Side-chain substitutions in a minibinder against dihydroflavonol 4-reductase

The site on dihydroflavonol 4-reductase from Pentapetalae posed a mixed chemical problem: a strand edge offered backbone hydrogen bonds, while the adjoining surface of sheet and helix was largely nonpolar, with charged residues at its margins. The starting design, a 63-residue minibinder, paired its N-terminal strand with that edge and laid its first helix across the nonpolar surface. All structures and changes in binding were predicted by a computational model, and none was measured.

Target sequence: MEVDDSKGMVCVTGGTGYVASWLIMKLLQHGYSVNATIRSTRGHKTDVSYLTNLPRASQRLRIFTADLDKPESFTAAIEGCIGVFHVAHPMNFGDQEIEDEKIREAVDGTLGILRECLKSKTVKRVVYTSSRTTLVFNDKGLDTVDESSWSDISVMKTLKPISTASYVISKTLAEKAALEFAEKHGLDLVTVIPSWIHGPFLSPRFPESLRSAMAMIFGIPLLLV

Starting binder sequence: PKQVVLPFSGPPTTPEEMDLYAEAVIVLSLAAFFLELDPEQYRERYREANEIIARFDRVKAAN

Predicted complex (target, then binder):
Amino acid sequence: MEVDDSKGMVCVTGGTGYVASWLIMKLLQHGYSVNATIRSTRGHKTDVSYLTNLPRASQRLRIFTADLDKPESFTAAIEGCIGVFHVAHPMNFGDQEIEDEKIREAVDGTLGILRECLKSKTVKRVVYTSSRTTLVFNDKGLDTVDESSWSDISVMKTLKPISTASYVISKTLAEKAALEFAEKHGLDLVTVIPSWIHGPFLSPRFPESLRSAMAMIFGIPLLLV
Amino acid sequence: PKQVVLPFSGPPTTPEEMDLYAEAVIVLSLAAFFLELDPEQYRERYREANEIIARFDRVKAAN
């Protein structure tokens, strides 16, 4: 190759998720260099060979360890990037109670990443992956849900299993905080909302098929039902 | 803040639906990255996402 045709460097958070891994592959194919983040795992090793074996990965993909409870751990992955795709979200919610501490960590972690992006002199845009569940749990009736609709926390607390309730609450609050932060600070943030026109309306019990789809797409563990 | 929203006919429930759903979300994420920054790339990615969603909807209707 006689000519460097790199289109620039982008960061993808949560690189072990299904969506994130395919996004990394597409970005490499489009000629970007990619900084992907993975969580540190206490006492466990994360196999990322499926990422490092992607076409063009040996030259254009770098893997960083970064954790949402330590937002400054994302600084190295974001430095020099022209864009950040924020896909990471906590997935290890327990089933005993609504896990307020982990929910707070998710919100604070998202805001911390946005602060790192704001401090960057190169990041032009943050793309945030949203969830339909941030729009469907409210008292407005499911047939009228749109982008301005927000889920009602009191409704979300009734979801089963409890781990799903914690996840949905955390995602909703993190997205709300991210949008407020971006507006307040003039950060260029674009959200991606995969939505259903005729999708299932959630009951107090989260549908198994939707949970499986969310787990596969957003990297949510399928271990608890 | 700006949003890119494309409607699917329902949640993915089969491996083929999940692959199409994931592909659409990925292409939509690229469209979101280009929104107003590169109008030609945005239009192409947006069209591509719509084609994938149409395929998703046809597959889901057959299931």

Each variant carried one mutation in the incumbent, the best binder design up to that point.

1. A32D replaced an alanine near the end of the first helix that lay against target V127 and V190 and hydrogen-bonded through its backbone to target R125. The modelled interface deteriorated sharply, and the starting design was kept. The variant could not be placed reliably on the target, so its contacts were unknown. Burying a carboxylate between valines was the likely cost.

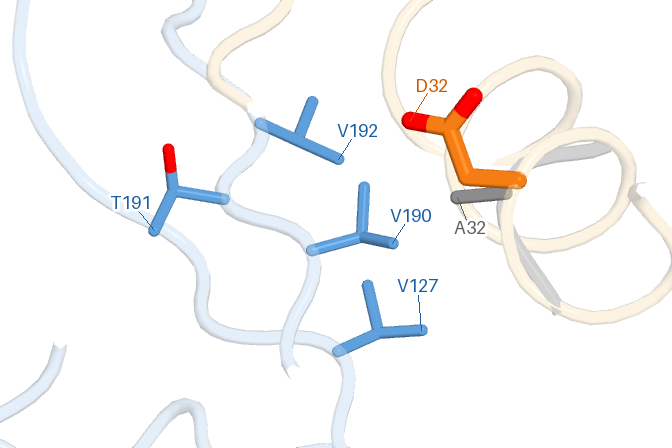
A32D beside target V127, V190 and V192, with the old side chain in gray, the new one in orange and target residues in blue. In every panel, a dashed line is a polar contact in that particular model; some don't hold up in repeat predictions, and the text doesn't count them.

2. S29W put a large aromatic ring in place of a first-helix serine that touched target F85. The variant ranked about level with the incumbent and was not retained. The tryptophan reached target V19, L23, F85, V87, V192 and I217 and hydrogen-bonded to T129. Losses elsewhere, including the hydrogen bond from binder D19 to target Y18, may have offset the added packing.

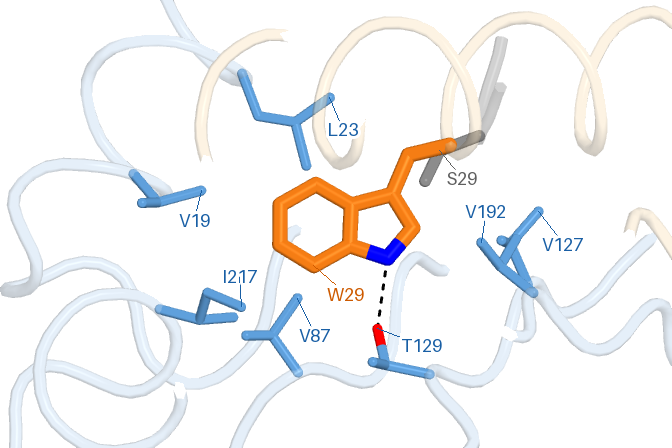
S29W among target V19, L23, V87, T129, V192 and I217.

3. A32R introduced a long, cationic side chain where alanine met target V127 and V190. It was a poorer predicted binder and was set aside. The arginine contacted target V190 and V192, the binder shifted, and binder V4 lost its backbone hydrogen bond to target T191. Together with A32D, this suggested a tight, nonpolar site ill suited to larger residues of either charge.

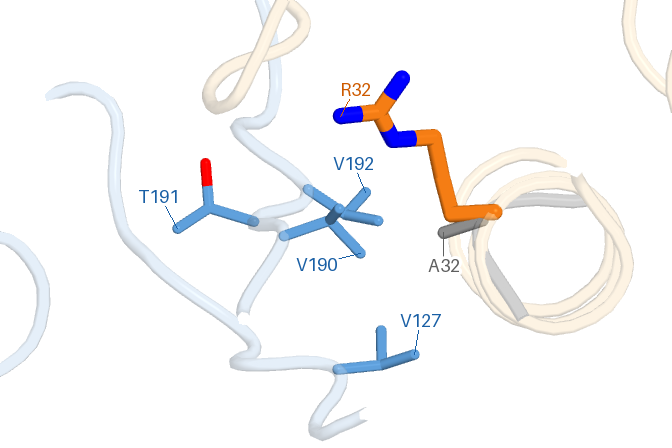
A32R with target V127, V190, T191 and V192.

4. I26A shortened a first-helix isoleucine that rested on target W22, L23 and K26. The variant came out far ahead in the prediction and became the incumbent. Alanine still touched target W22 and L23, and although binder L30 lost target L27, new contacts appeared elsewhere: binder L6 paired with the backbone of target I193, binder Q3 hydrogen-bonded to the backbone of target E147, and binder M18 met target Y18. The branched isoleucine had probably crowded the target helix, and its removal let both helix and strand settle.

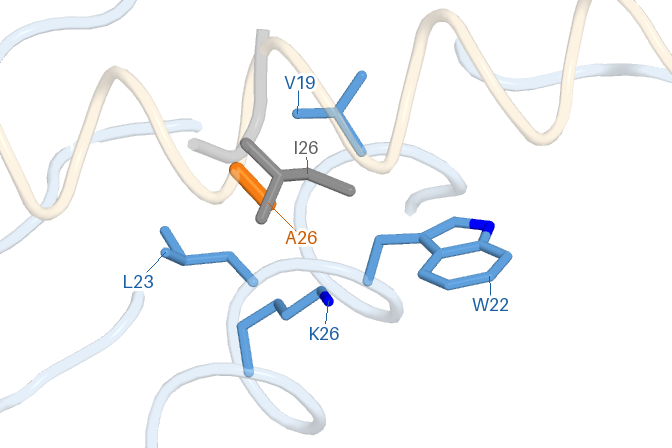
I26A facing target V19, W22, L23 and K26.

5. K2M removed the charge of a strand lysine that formed a salt bridge with target D188, touched V190 and lay near the like-charged R125. The prediction was essentially unchanged, and lysine stayed. Methionine kept the contact with target V190 and the backbone pairing with T191. Relief of repulsion may have balanced the loss of the salt bridge.

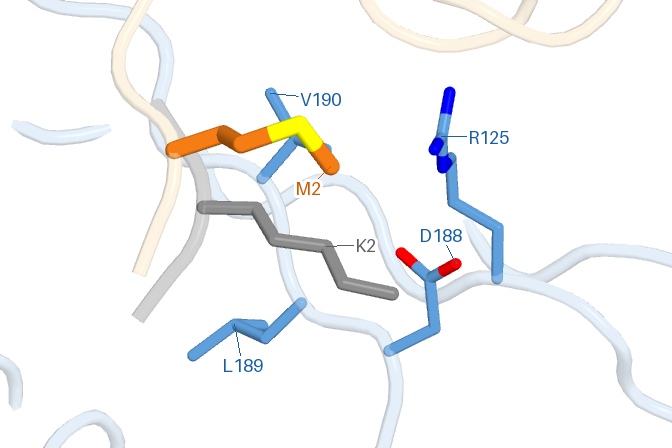
K2M near target R125, D188 and V190.

6. P11M exchanged a loop proline lying on target W196 for a flexible nonpolar residue. The mutation was computed to be neutral and was not carried forward. Methionine retained target W196 and also reached L210, a gain perhaps cancelled by a less rigid loop.

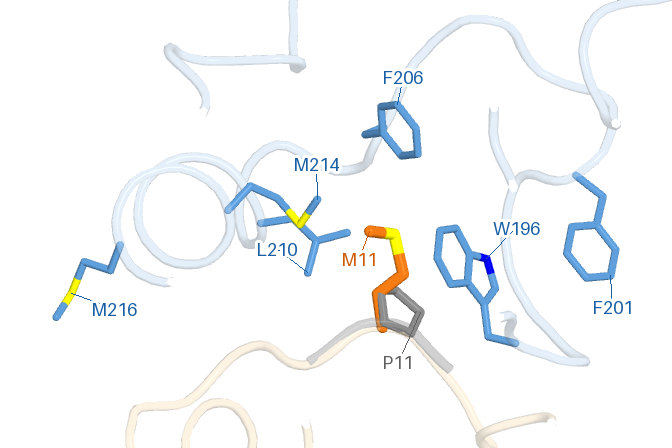
P11M with target W196, L210 and neighboring nonpolar residues.

7. A22N added an amide at a first-helix position in contact with target Y18, V19 and W22. The variant came out neither ahead nor behind, leaving the incumbent in place. Asparagine touched only target Y18 and V19, while binder D19 gained a hydrogen bond to target W22. The position seemed to have room for the amide but no polar partner for it.

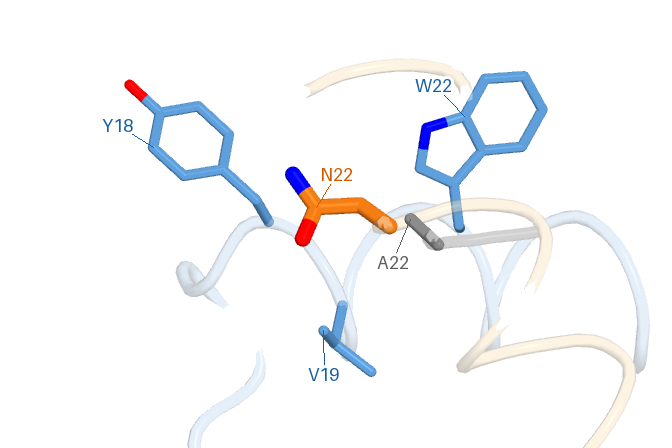
A22N beside target Y18, V19 and W22.

8. L35F altered the loop after the first helix, where leucine bonded to target R125 through its backbone. The modelled interface held steady, and leucine was kept. Phenylalanine made the same hydrogen bond and added no packing, consistent with a contact that depended little on the side chain.

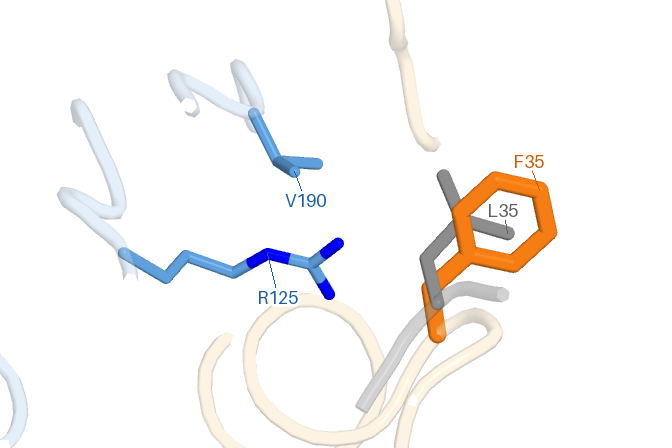
L35F near target R125 and V190.

9. K2R kept the positive charge of the lysine that paired with target D188 beside R125 and V190. This variant ranked about the same and was not adopted. Arginine preserved the salt bridge and backbone pairing but no longer touched target V190. It also remained close to target R125, so the balance of attraction and repulsion probably changed little.

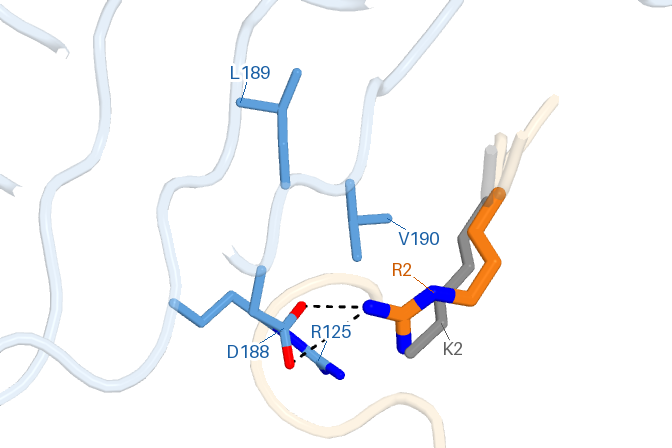
K2R with target R125, D188 and V190.

10. F33W enlarged the aromatic residue at the end of the first helix, which sat against target I82, G83, F85, R125 and V127. The modelled interface improved, and the I26A/F33W design became the incumbent. Tryptophan kept those contacts, reached target K124 and hydrogen-bonded to target Y32. Binder L30 gained target K26 and L27, and binder D19 switched its hydrogen bond from target Y18 to W22. The indole probably helped by combining a broader surface with an NH donor that phenylalanine lacks.

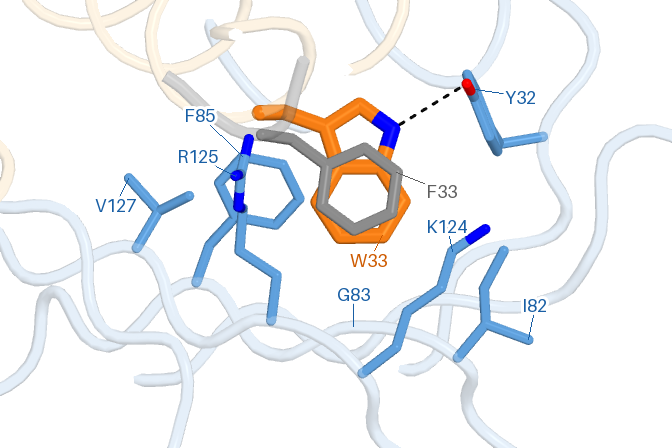
F33W among target Y32, I82, G83, F85, K124, R125 and V127.

11. M18R placed a charge on the first helix, where methionine now only grazed target Y18. Predicted binding stayed much the same, as did the incumbent. Arginine found no lasting partner on the target and probably remained in solvent.

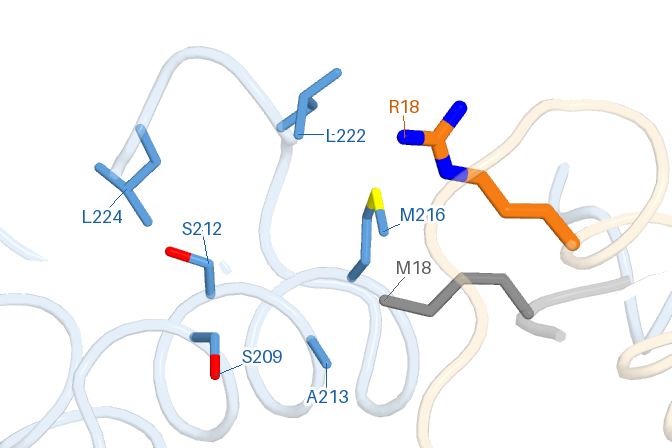
M18R with target S209, S212, A213, M216, L222 and L224.

12. M18L substituted a branched nonpolar residue for the same methionine at the edge of target Y18. The computed effect was negligible, and methionine remained. Leucine only brushed target L223, so both substitutions pointed to a peripheral position.

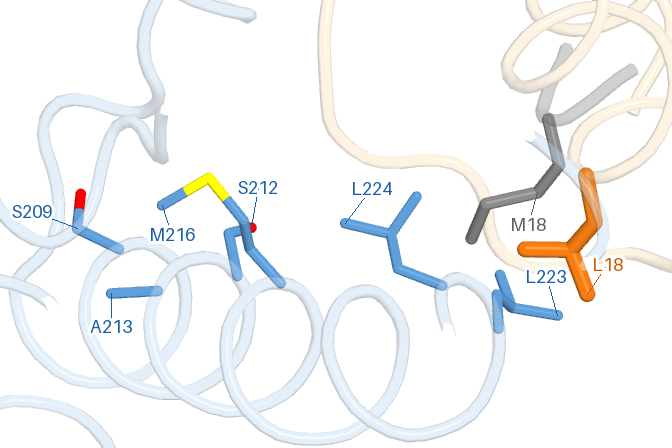
M18L with target A213, M216, L223 and L224.

13. Q3E introduced a negative charge at a strand glutamine that lay against target I193. The variant finished level in the prediction and was dropped. Glutamate kept that contact and formed a salt bridge with target R132, but it also pressed against target E147. The neighboring like charge may have cancelled the attraction.

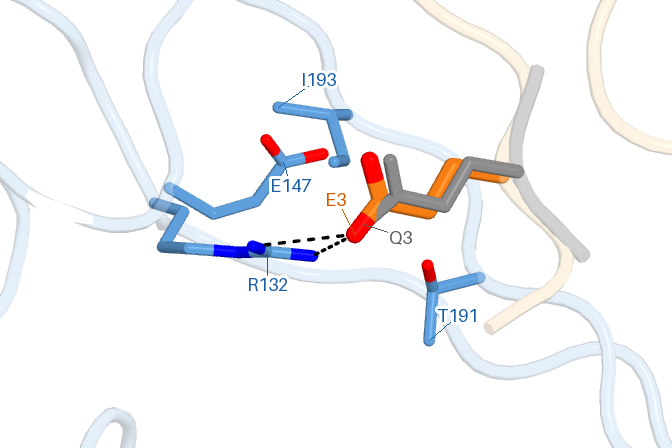
Q3E near target R132, E147 and I193.

14. S29N modestly enlarged the serine, which in this incumbent touched target L23 and F85. The ranking did not move appreciably, and serine was kept. Asparagine added a contact with target V127 and a hydrogen bond to T129. As with tryptophan at this position, extra contacts brought no predicted gain, for reasons the contacts did not reveal.

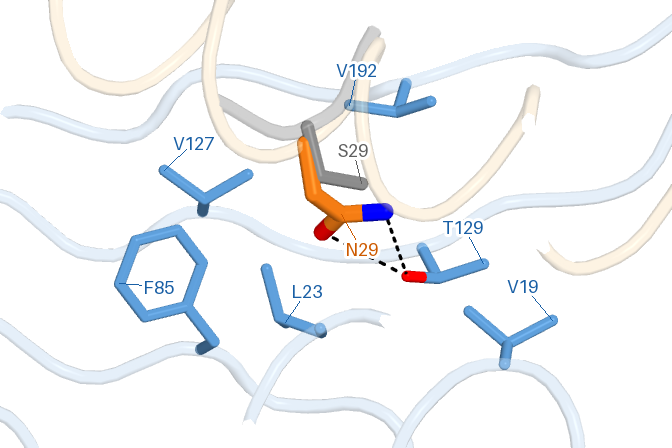
S29N among target L23, F85, V127 and T129.

15. D19E lengthened a first-helix aspartate that touched and hydrogen-bonded to target W22. The result was a comparable predicted binder, which did not displace the incumbent. Glutamate held the hydrogen bond and also met target Y18, suggesting that either acid could reach the indole NH.

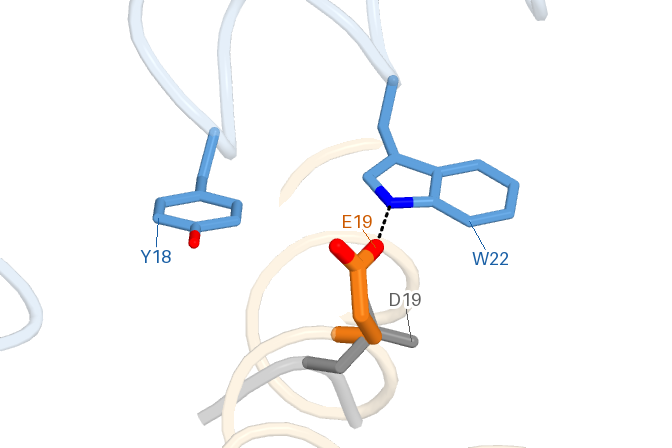
D19E beside target Y18 and W22.

16. E23Q neutralized a first-helix glutamate that rested on target W22 and formed a salt bridge with target K26. The mutation was computed to be neither favorable nor unfavorable and was not retained. Glutamine stayed on target W22, but the salt bridge disappeared, as did the contact between binder L30 and target K26. The ion pair was probably worth little, as is common where water competes for the charges.

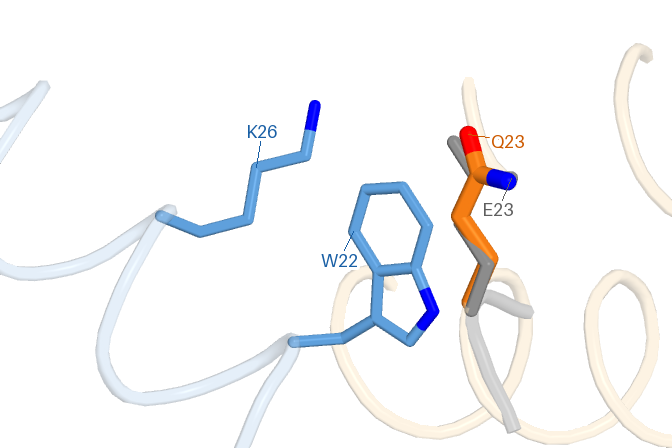
E23Q facing target W22 and K26.

17. W33V put a small, branched residue in place of the tryptophan that hydrogen-bonded to target Y32 and covered I82, G83, F85, K124, R125 and V127. The variant ranked worse, and tryptophan stayed. Valine retained only the contact with target F85 and the backbone hydrogen bond to R125, while binder V25 lost target P194. The side chain was apparently too short to span this patch and had no donor for the tyrosine.

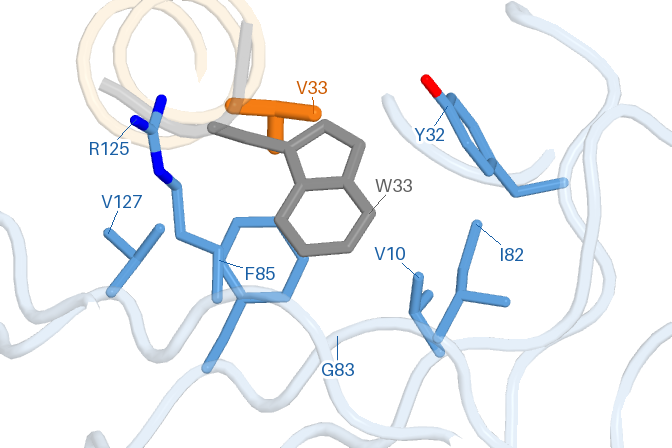
W33V with target Y32, I82, G83, F85, R125 and V127.

The best design overall was I26A/F33W. It was a far better predicted binder than the starting design, and its interface was modelled with confidence.

Final binder sequence: PKQVVLPFSGPPTTPEEMDLYAEAVAVLSLAAWFLELDPEQYRERYREANEIIARFDRVKAAN

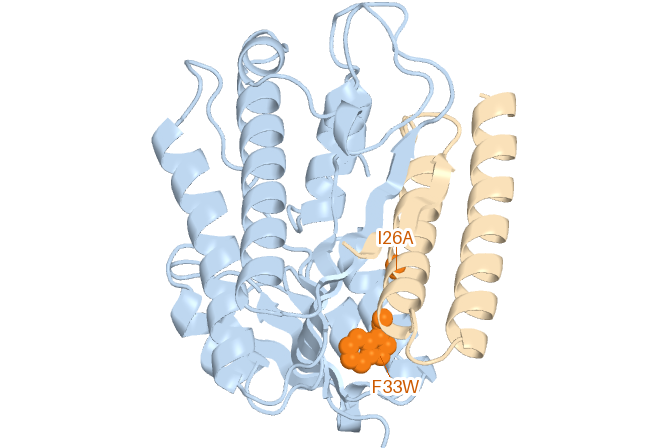
The final complex, with the target in pale blue, the binder in pale orange and the side chains changed by I26A/F33W as orange spheres.

The predictions favored a binder that paired its strand backbone, at positions 2, 4, 6 and 8, with target T191, I193 and S195 and seated its first helix closely on the nonpolar surface. Among the positions tested, binder 26, 32 and 33 mattered most. The model preferred a small side chain at 26, against target W22 and L23; a small, uncharged one at 32, against target V127 and V190; and a large aromatic at 33, best of all tryptophan with its hydrogen bond to target Y32. It disfavored the bulk of isoleucine at 26, aspartate or arginine at 32, and shrinking 33 to valine. Binder positions 2, 3, 11, 18, 19, 22, 23, 29 and 35 tolerated the substitutions tried, but added contacts or altered charges there gave no predicted advantage.